# Mutating a minibinder against an aphid MADF domain-containing protein

The starting design was an 88-residue helical minibinder that lay against a MADF domain-containing protein from Aphididae, mainly through its third and fourth helices.

Target sequence, possibly one domain of the protein: MKFIHLYEIHEVLWNTIVPEYKNKHARQIALEKICNEMAIENFGVNEAKAKINNMRSAYCQEVKKLIASKHSETGTDSIYKPTVPWFNLMDSFPKSHVI

Starting binder: SPEELMEELYEKVNFNDPNVVENFKALLKDRLGIEDEKFTNEIADVVSVVRALSQEPGYSEKSLLMLIGMIFDMVRDYLEEKEAEENN

This is the structural model for those sequences.
């Protein structure tokens, strides 16, 4: 998904340990660059912000379900499987290391 | 100002603290003056997910940073919205 890839490479928008994360101007520039690359009519900075917020909220709920499933009494065969198509792009849990 | 309150939050929050959920709620109320219980509970829920994720074997640092960024952005947006409502 093009938007998720653009969000990922603009670390100022999510990497809280880089100094630019705290810089309002740097965050605004990153959002403007995403809008320019998307090149969608009526898709400005406010629309990009809203899309980021919605995706992060959905991702947070999927992570919550996954963790609760792993710590249930039902074992690994009943581990919750995320249903949102872009989850794997945002999630980096190494599935090969879950034993 | 929202920027000054956010700087205090950045300085005082410790996501490595086992009591971070309760401490974050207290910071929102006592230091940032946020008494909206619905909002502070929404934030506390995300903070609890961050803490739970940080305890998972092989957790993603990118995912953790993104959720922490979500928390900070939610607080910043709340403070900016309240400032706009109070200024005529």
């Amino acid at each position: 998904m093009k938007f998720i890839h653009l969000y990922e490479i603009h670390e100022v928008l999510w990497n809280t340990i880089v100094p630019e994360y705290k810089n309002k101007h740097a965050r605004q520039i990153a959002l403007e660059k995403i809008c320019n690359e998307m090149a969608i009519e009526n898709f400005g900075v406010n629309e990009a912000k809203a899309k980021i917020n919605n995706m992060r909220s959905a991702y947070c709920q999927e992570v919550k379900k996954l963790i609760a499933s792993k710590h249930s009494e039902t074992g690994t065969d009943s581990i919750y499987k995320p249903t949102v198509p872009w989850f794997n792009l945002m999630d980096s849990f190494p599935k090969s290391h879950v034993i | 100002s929202p920027e000054e309150l956010m700087e205090e939050l950045y300085e005082k929050v410790n996501f490595n603290d086992p009591n971070v959920v309760e401490n974050f709620k207290a910071l929102l109320k006592d230091r940032l003056g946020i008494e909206d219980e619905k909002f502070t509970n929404e934030i506390a829920d995300v903070v609890s997910v961050v803490r739970a994720l940080s305890q998972e074997p092989g957790y993603s640092e990118k995912s953790l940073l993104m959720l922490i960024g979500m928390i900070f952005d939610m607080v910043r947006d709340y403070l900016e919205e309240k400032e706009a409502e109070e200024n005529n």

All structures and binding changes described here were computed, and none was measured in the lab.

On helix 4, binder Met66 sat among target Tyr7, Trp14, Arg56 and Met90, while binder Leu67 rested on target Tyr59 and Cys60. Further along, binder Asp73 made a hydrogen bond to target Tyr21 and a salt bridge to target Arg56. From helix 3, binder Val46, Val49 and Ala52 covered the target helix running from Cys60 to Ile67. Binder Tyr10, on helix 1, reached target Tyr21 and Lys22.

## Trial 1: M70Y

M70Y, on helix 4, was predicted to bind better than the starting design and became the current lead. The tyrosine lay against target Arg56 and Ser57, as the methionine had. Nearby, binder Asp73 gained packing against that arginine, and binder Asp77 formed a salt bridge with target Lys49. A flat, rigid ring may offer the arginine a better surface than a flexible chain does.

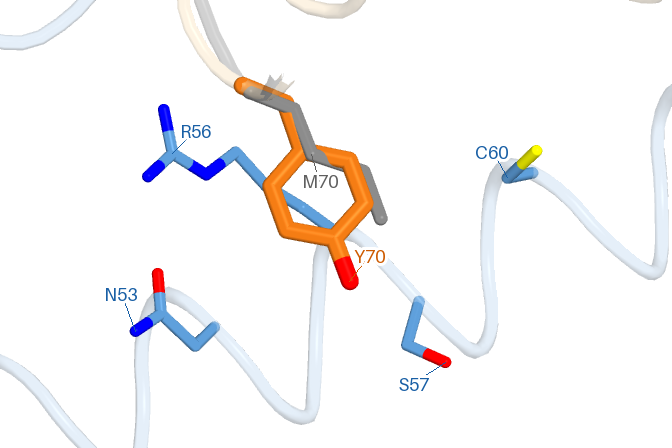
M70Y with the old side chain in gray, the new one in orange, and target Asn53, Arg56, Ser57 and Cys60 in blue. These views use one predicted model apiece and draw its polar contacts as dashes; the text follows the consensus of the predictions, so the two can differ.

## Trial 2: I68Q

With I68Q on helix 4, predicted affinity was essentially unchanged, and the mutation was not kept. Isoleucine had rested against target Thr16, which glutamine only grazed. That contact apparently contributed little.

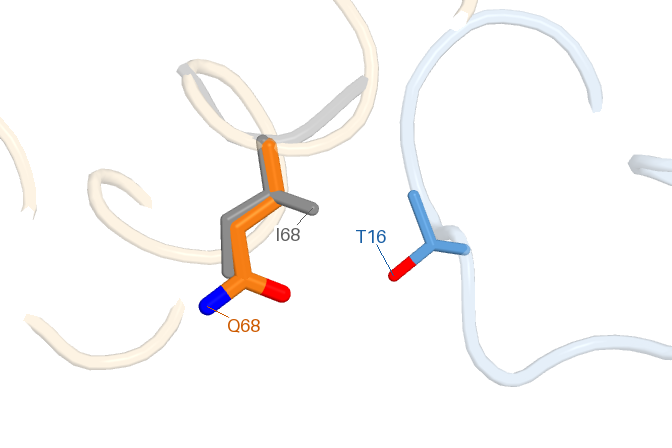
I68Q beside target Thr16.

## Trial 3: E7N/T40I/E56I

E7N/T40I/E56I was predicted to bind more tightly, and all three mutations were carried forward. On helix 1, binder Asn7 gave up the glutamate's salt bridge to target Lys22. Binder position 40, on helix 3, made no lasting target contact before or after.

In the loop before helix 4, binder Glu56 had engaged target Ile67, Lys70 and His71, whereas isoleucine settled against target Tyr80 and Pro82. Binder Leu53 also reached that proline, binder Lys62 traded target Glu8 for Phe87, and binder Ser63 gained a hydrogen bond to the backbone of target Trp86. The new nonpolar packing is a plausible explanation, but this trial could not separate the three mutations.

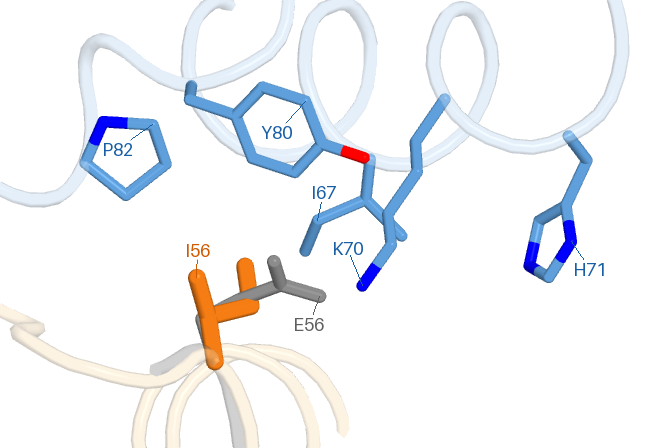
E56I with target Ile67, Lys70, His71, Tyr80 and Pro82.

## Trial 4: I56Q

Predicted affinity was lower with I56Q, so the current lead kept its isoleucine. Glutamine left target Tyr80 and Pro82 for Ile67, and the binder shifted, losing the new contacts of its Leu53, Lys62 and Ser63. This suggests that a hydrophobic side chain suited the loop better than a polar one.

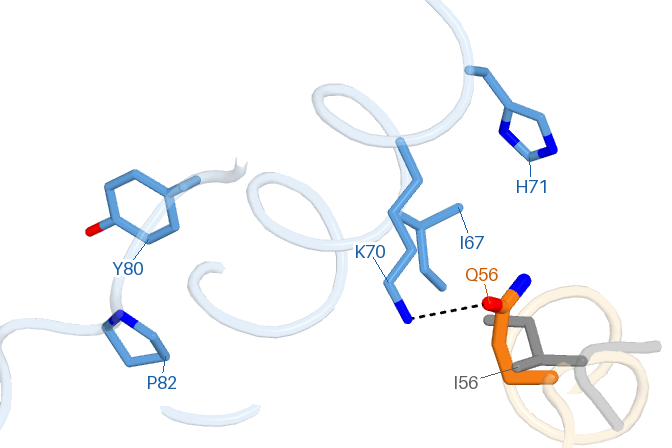
I56Q near target Ile67, Tyr80 and Pro82.

## Trial 5: L67R

L67R, on helix 4, was predicted to bind far more weakly and was discarded. Leucine had covered target Tyr59 and Cys60, but arginine retained only the tyrosine. The binder moved, and its Val46 and Val49 also came off target Cys60. A long, charged side chain probably could not be accommodated in this nonpolar patch, even with a new salt bridge between binder Glu42 and target Lys64.

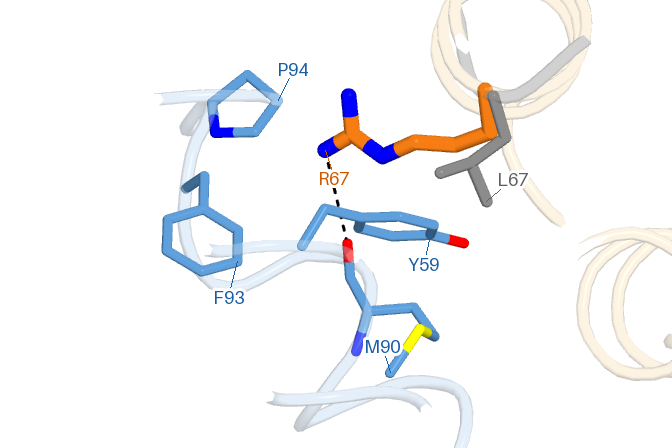
L67R, with the old binder laid onto the new pose, near target Tyr59, Met90, Phe93 and Pro94.

## Trial 6: Y70G

Y70G gave much lower predicted affinity and was dropped. Where tyrosine had lain across target Arg56 and Ser57, glycine hardly reached the arginine. Removing the side chain likely cost useful packing, and glycine's flexibility may also have destabilized helix 4.

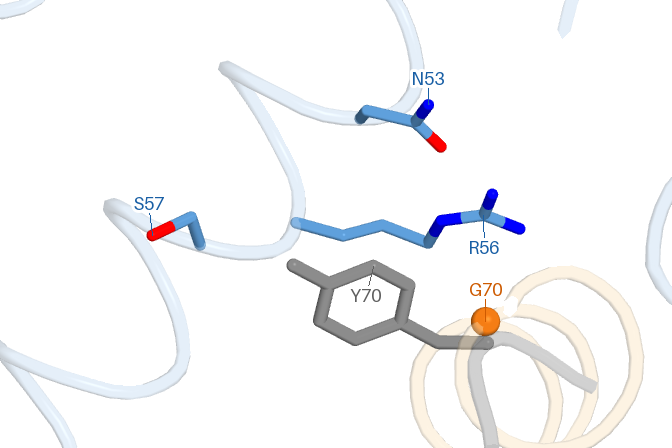
Y70G opposite target Asn53, Arg56 and Ser57.

## Trial 7: K62A/I68V/E80M

The helix 4 combination K62A/I68V/E80M was predicted to bind worse and was not adopted. Binder Ala62 still touched target Trp14 but lacked the lysine's contact with target Phe87. Binder Val68 met target Thr16, and binder Met80 lost the glutamate's faint contact with target Lys24. The binder also shifted. Shortening the lysine may have removed packing against the aromatic rings, although that change was not tested alone.

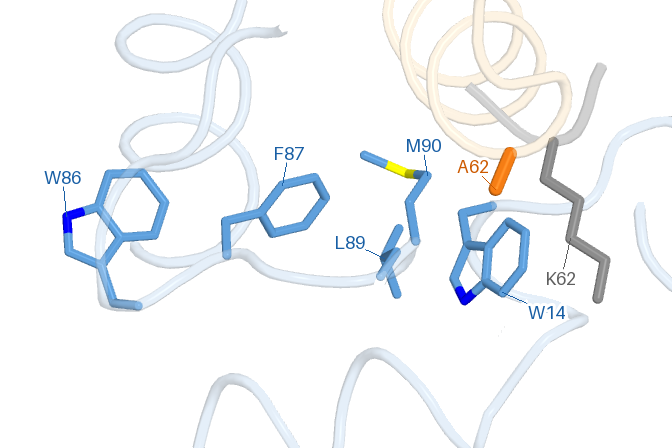
K62A among target Trp14, Trp86, Phe87, Leu89 and Met90.

## Trial 8: Y70M

The reversion Y70M was predicted to bind more weakly, so tyrosine stayed. Methionine still reached target Arg56 and Ser57, but the binder slid out of contact with target Pro82 and Phe87. The ring had now been favored over methionine in two backgrounds, presumably for its shape, since both residues had the same partners.

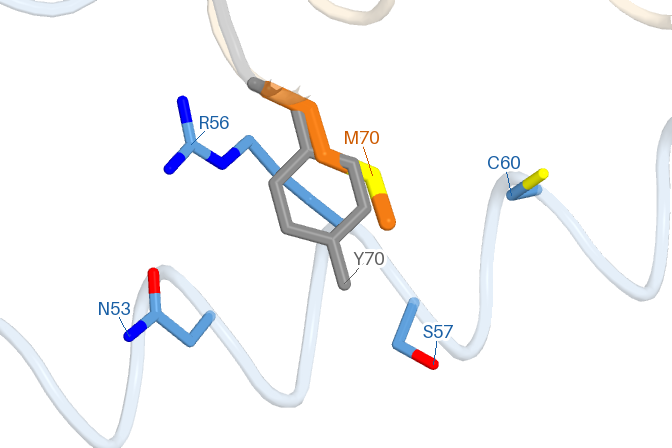
Y70M facing target Asn53, Arg56, Ser57 and Cys60.

## Trial 9: Y59H/L65V/D73T

Y59H/L65V/D73T was predicted to bind far worse and was set aside. In the binder's loop, His59 lost the tyrosine's glancing contact with target Pro82 and Thr83. The pose changed, and binder position 65 moved from target Ile17 to Ser96. Binder Thr73 kept the hydrogen bond to target Tyr21 but, being neutral, could not form the salt bridge to target Arg56. That loss is a reasonable suspect, though any of the three could have contributed.

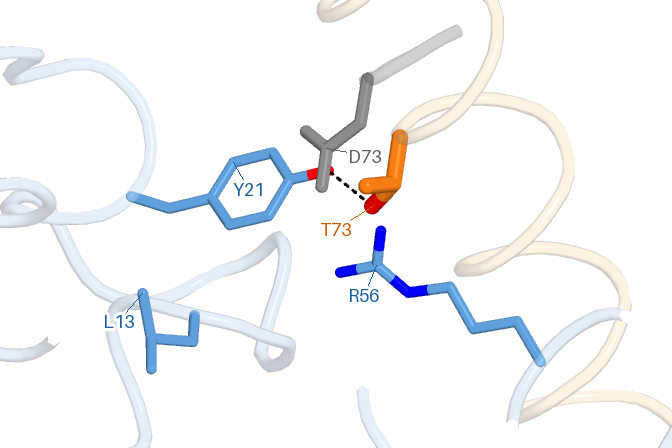
D73T with target Leu13, Tyr21 and Arg56.

## Trial 10: M66Q

Predicted affinity fell sharply with M66Q, which was rejected. Methionine had nestled among target Trp14, Arg56, Tyr59 and Trp86. In an altered pose, glutamine hydrogen-bonded to target Tyr7 and touched target Trp14, Tyr59, Met90 and Phe93. The two side chains are similar in size, so the likely problem was burying a polar amide in a largely aromatic pocket.

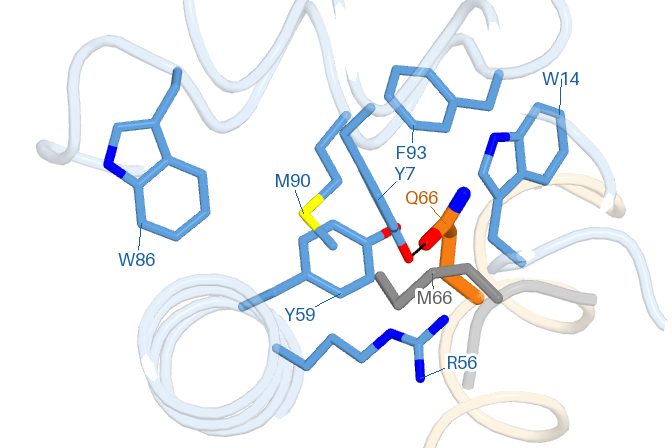
M66Q among target Tyr7, Trp14, Arg56, Tyr59 and Trp86.

## Trial 11: I68F

I68F was predicted to bind much more weakly and went no further. Phenylalanine pressed against target Thr16, which isoleucine only brushed in the current lead, and the binder shifted away from target Pro82 and Phe87. Since glutamine had been tolerated here, the bulk of the ring seems a likelier cause than any need for isoleucine.

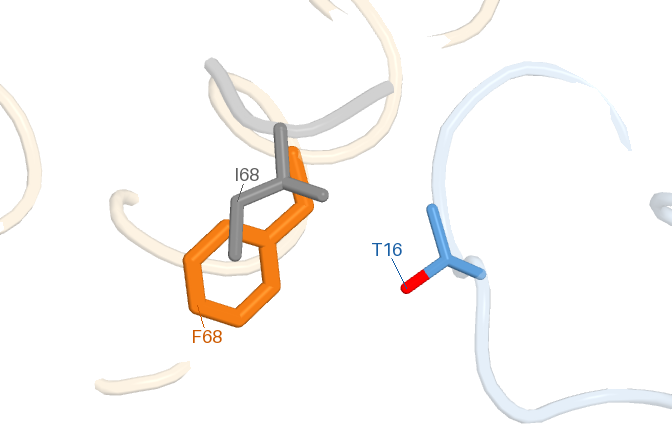
I68F next to target Thr16.

## Trial 12: G69A

With G69A on helix 4, predicted affinity was higher, and this design became the current lead. Alanine preserved the backbone hydrogen bond to target Tyr21 and added packing against both that tyrosine and target Trp14. Its methyl group probably filled a small gap, and alanine also favors a helix more than glycine does.

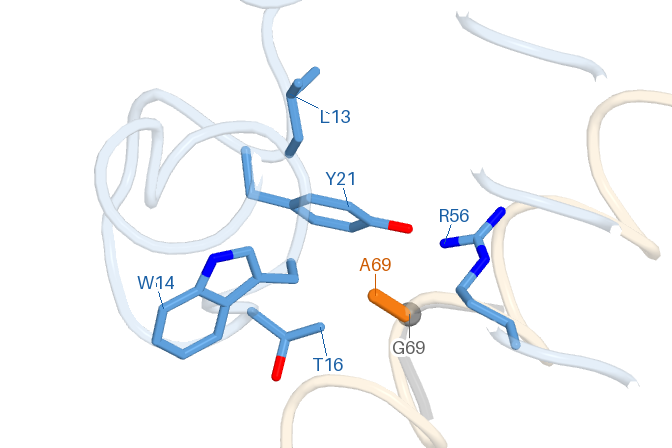
G69A with target Leu13, Trp14, Thr16, Tyr21 and Arg56.

## Trial 13: A52V/E61Q/Y70N

A52V/E61Q/Y70N was predicted to bind worse, leaving the current lead in place. Like the residues they replaced, binder Val52 rested on target Ile67 and binder Gln61 skimmed target Ile17. Binder Asn70 kept target Arg56 but lost Ser57, while binder Met66 came off target Arg56 and Tyr59. A cost for losing the ring would fit the earlier trials, but it was not isolated here.

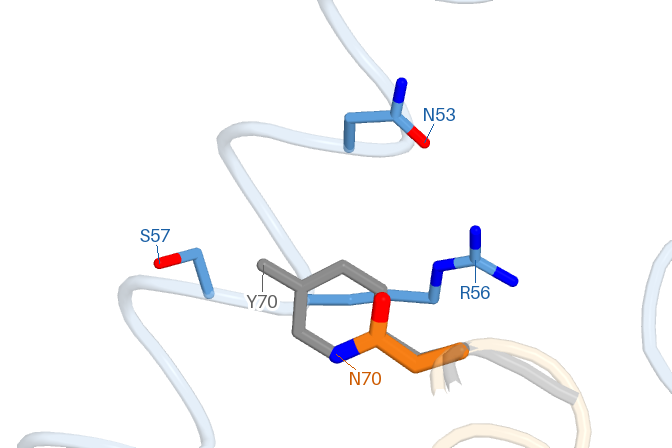
Y70N beside target Asn53, Arg56 and Ser57.

## Trial 14: I56L/S63F/L65W

For I56L/S63F/L65W, predicted affinity was far lower, and none of the three was kept. Binder Leu56 met target Lys70, whereas the current lead's isoleucine only grazed target Ile67. Binder Phe63 lay against target Tyr59, Met90 and Asp91, forfeiting the serine's hydrogen bonds. Binder Trp65 added target Asn15 and Ile99 to the leucine's partners, Trp14 and Ile17. Two large rings may have crowded this end of helix 4 despite their new contacts.

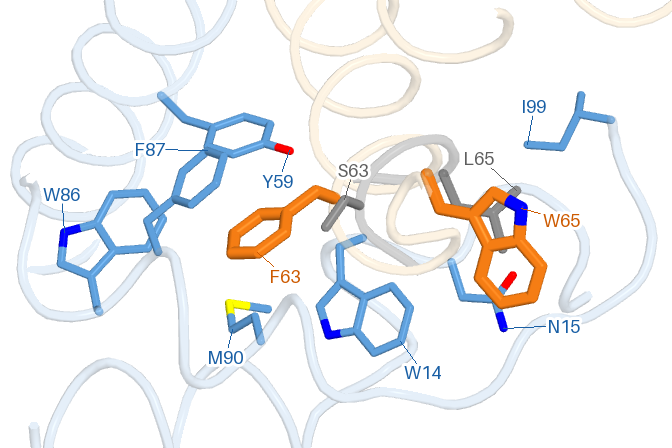
L65W and S63F near target Trp14, Asn15, Tyr59, Met90 and Ile99.

## Trial 15: R76N

R76N, further along helix 4, was predicted to bind more weakly and was not retained. Arginine had hydrogen-bonded to target Tyr21 and lain against target Arg27, despite their shared positive charge. Asparagine made only a marginal contact with target Lys24. New salt bridges from binder Asp73 to target Arg27 and from binder Glu80 to target Lys24 apparently did not make up the loss.

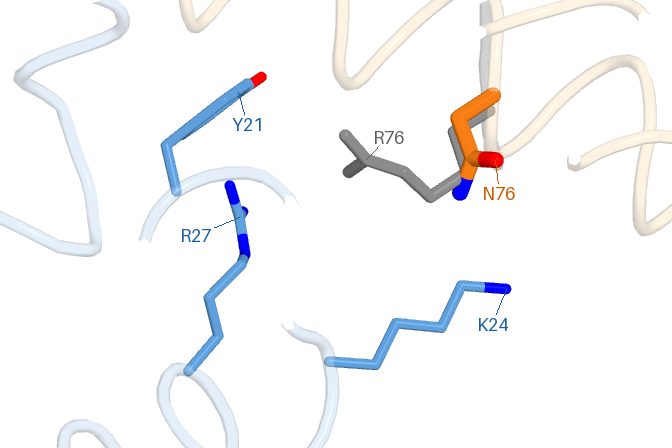
R76N with target Tyr21, Lys24 and Arg27.

## Trial 16: D73W

D73W was predicted to bind much worse, and aspartate stayed. Tryptophan touched target Leu13, Arg27 and Arg56 and hydrogen-bonded to target Asn53, but the hydrogen bond to target Tyr21 and the salt bridge to Arg56 disappeared. The binder moved, and its Ser63, Leu65 and Met66 each lost some packing. Lost charge and added bulk may both have mattered.

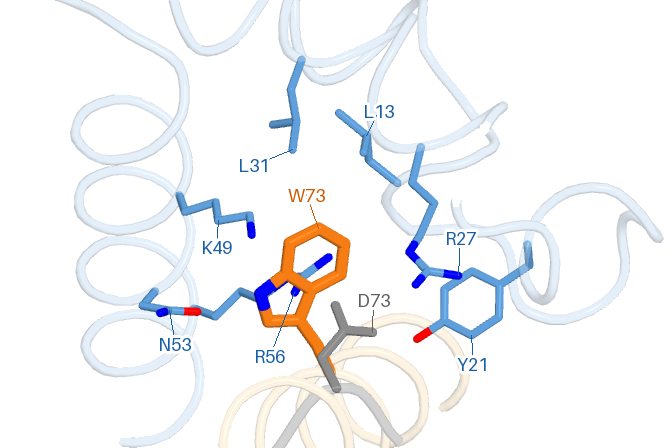
D73W among target Leu13, Tyr21, Arg27, Asn53 and Arg56.

## Trial 17: S63G

S63G, on helix 4, was predicted to bind about as well as the current lead and was not taken up. Serine had hydrogen-bonded to target Tyr59 and the backbone of target Trp86, while glycine scarcely reached target Tyr59 and Met90. Either those bonds were worth little, or new contacts from binder Ile56 to target Lys70 and binder Ser60 to target Asp91 compensated.

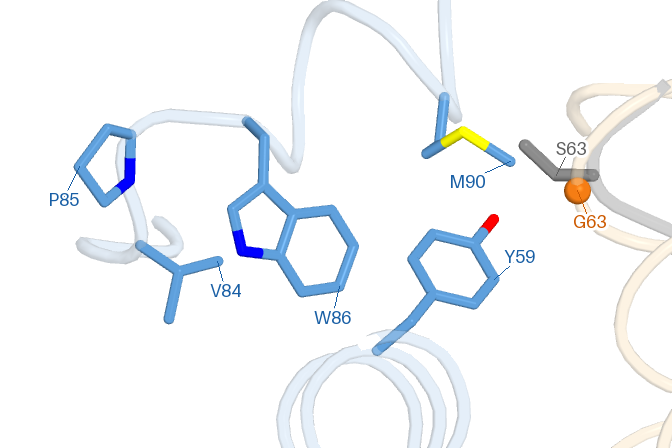
S63G near target Tyr59, Trp86 and Met90.

## Trial 18: R76E

R76E left predicted affinity about level, so the current lead stood. Glutamate formed a salt bridge with target Arg27, and binder Glu80 gained one with target Lys24, but the arginine's packing and its hydrogen bond to target Tyr21 were lost. The improved charge pairing seems to have been an even trade.

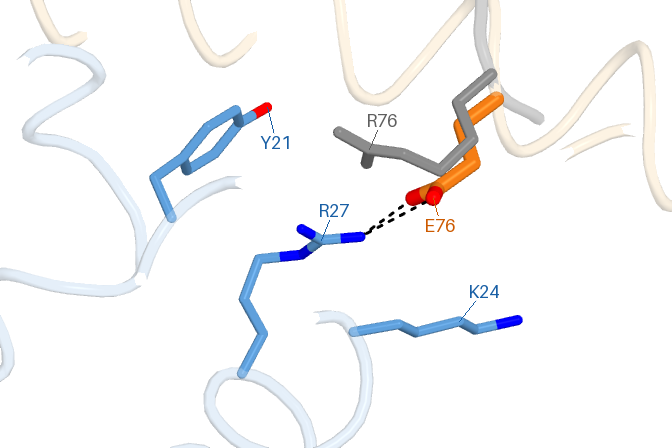
R76E facing target Tyr21, Lys24 and Arg27.

## The final design

The best design came from trial 12 and carried E7N/T40I/E56I/G69A/M70Y. It was predicted to bind far better than the start, and its interface was modelled with confidence.

Final binder: SPEELMNELYEKVNFNDPNVVENFKALLKDRLGIEDEKFINEIADVVSVVRALSQIPGYSEKSLLMLIAYIFDMVRDYLEEKEAEENN

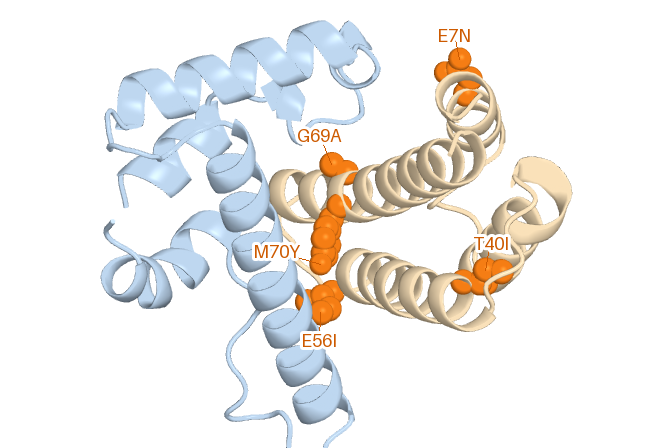
The whole final complex, with the target in pale blue, the binder in pale orange and side chains that differ from the start as orange spheres.

## What this target wants from a binder

The predictions favored a closely fitted helix 4 with a nonpolar center: binder Met66 in the pocket around target Trp14, Tyr59 and Trp86, and binder Leu67 over target Tyr59 and Cys60. Next to these, they preferred alanine to glycine at binder position 69, against target Trp14 and Tyr21, and tyrosine at position 70, against target Arg56 and Ser57. Aspartate did best at binder position 73, linking target Tyr21 and Arg56. Binder Tyr10, Val46, Val49 and Phe72 supplied surrounding contacts but were never varied.

At binder loop position 56, isoleucine was favored over glutamine, although its contacts with target Tyr80 and Pro82 did not persist in the final design, leaving the reason uncertain. Binder position 76 accepted either charge, seemingly as long as the side chain reached target Arg27. Binder position 63 tolerated glycine, and position 68 tolerated glutamine.

The predictions argued against polar or charged residues at binder positions 66 and 67, removing the ring at 70, and large aromatics at 68 or 73, and possibly at 63 and 65. Bulkier residues often added contacts while lowering predicted affinity, whereas a single methyl group at position 69 raised it.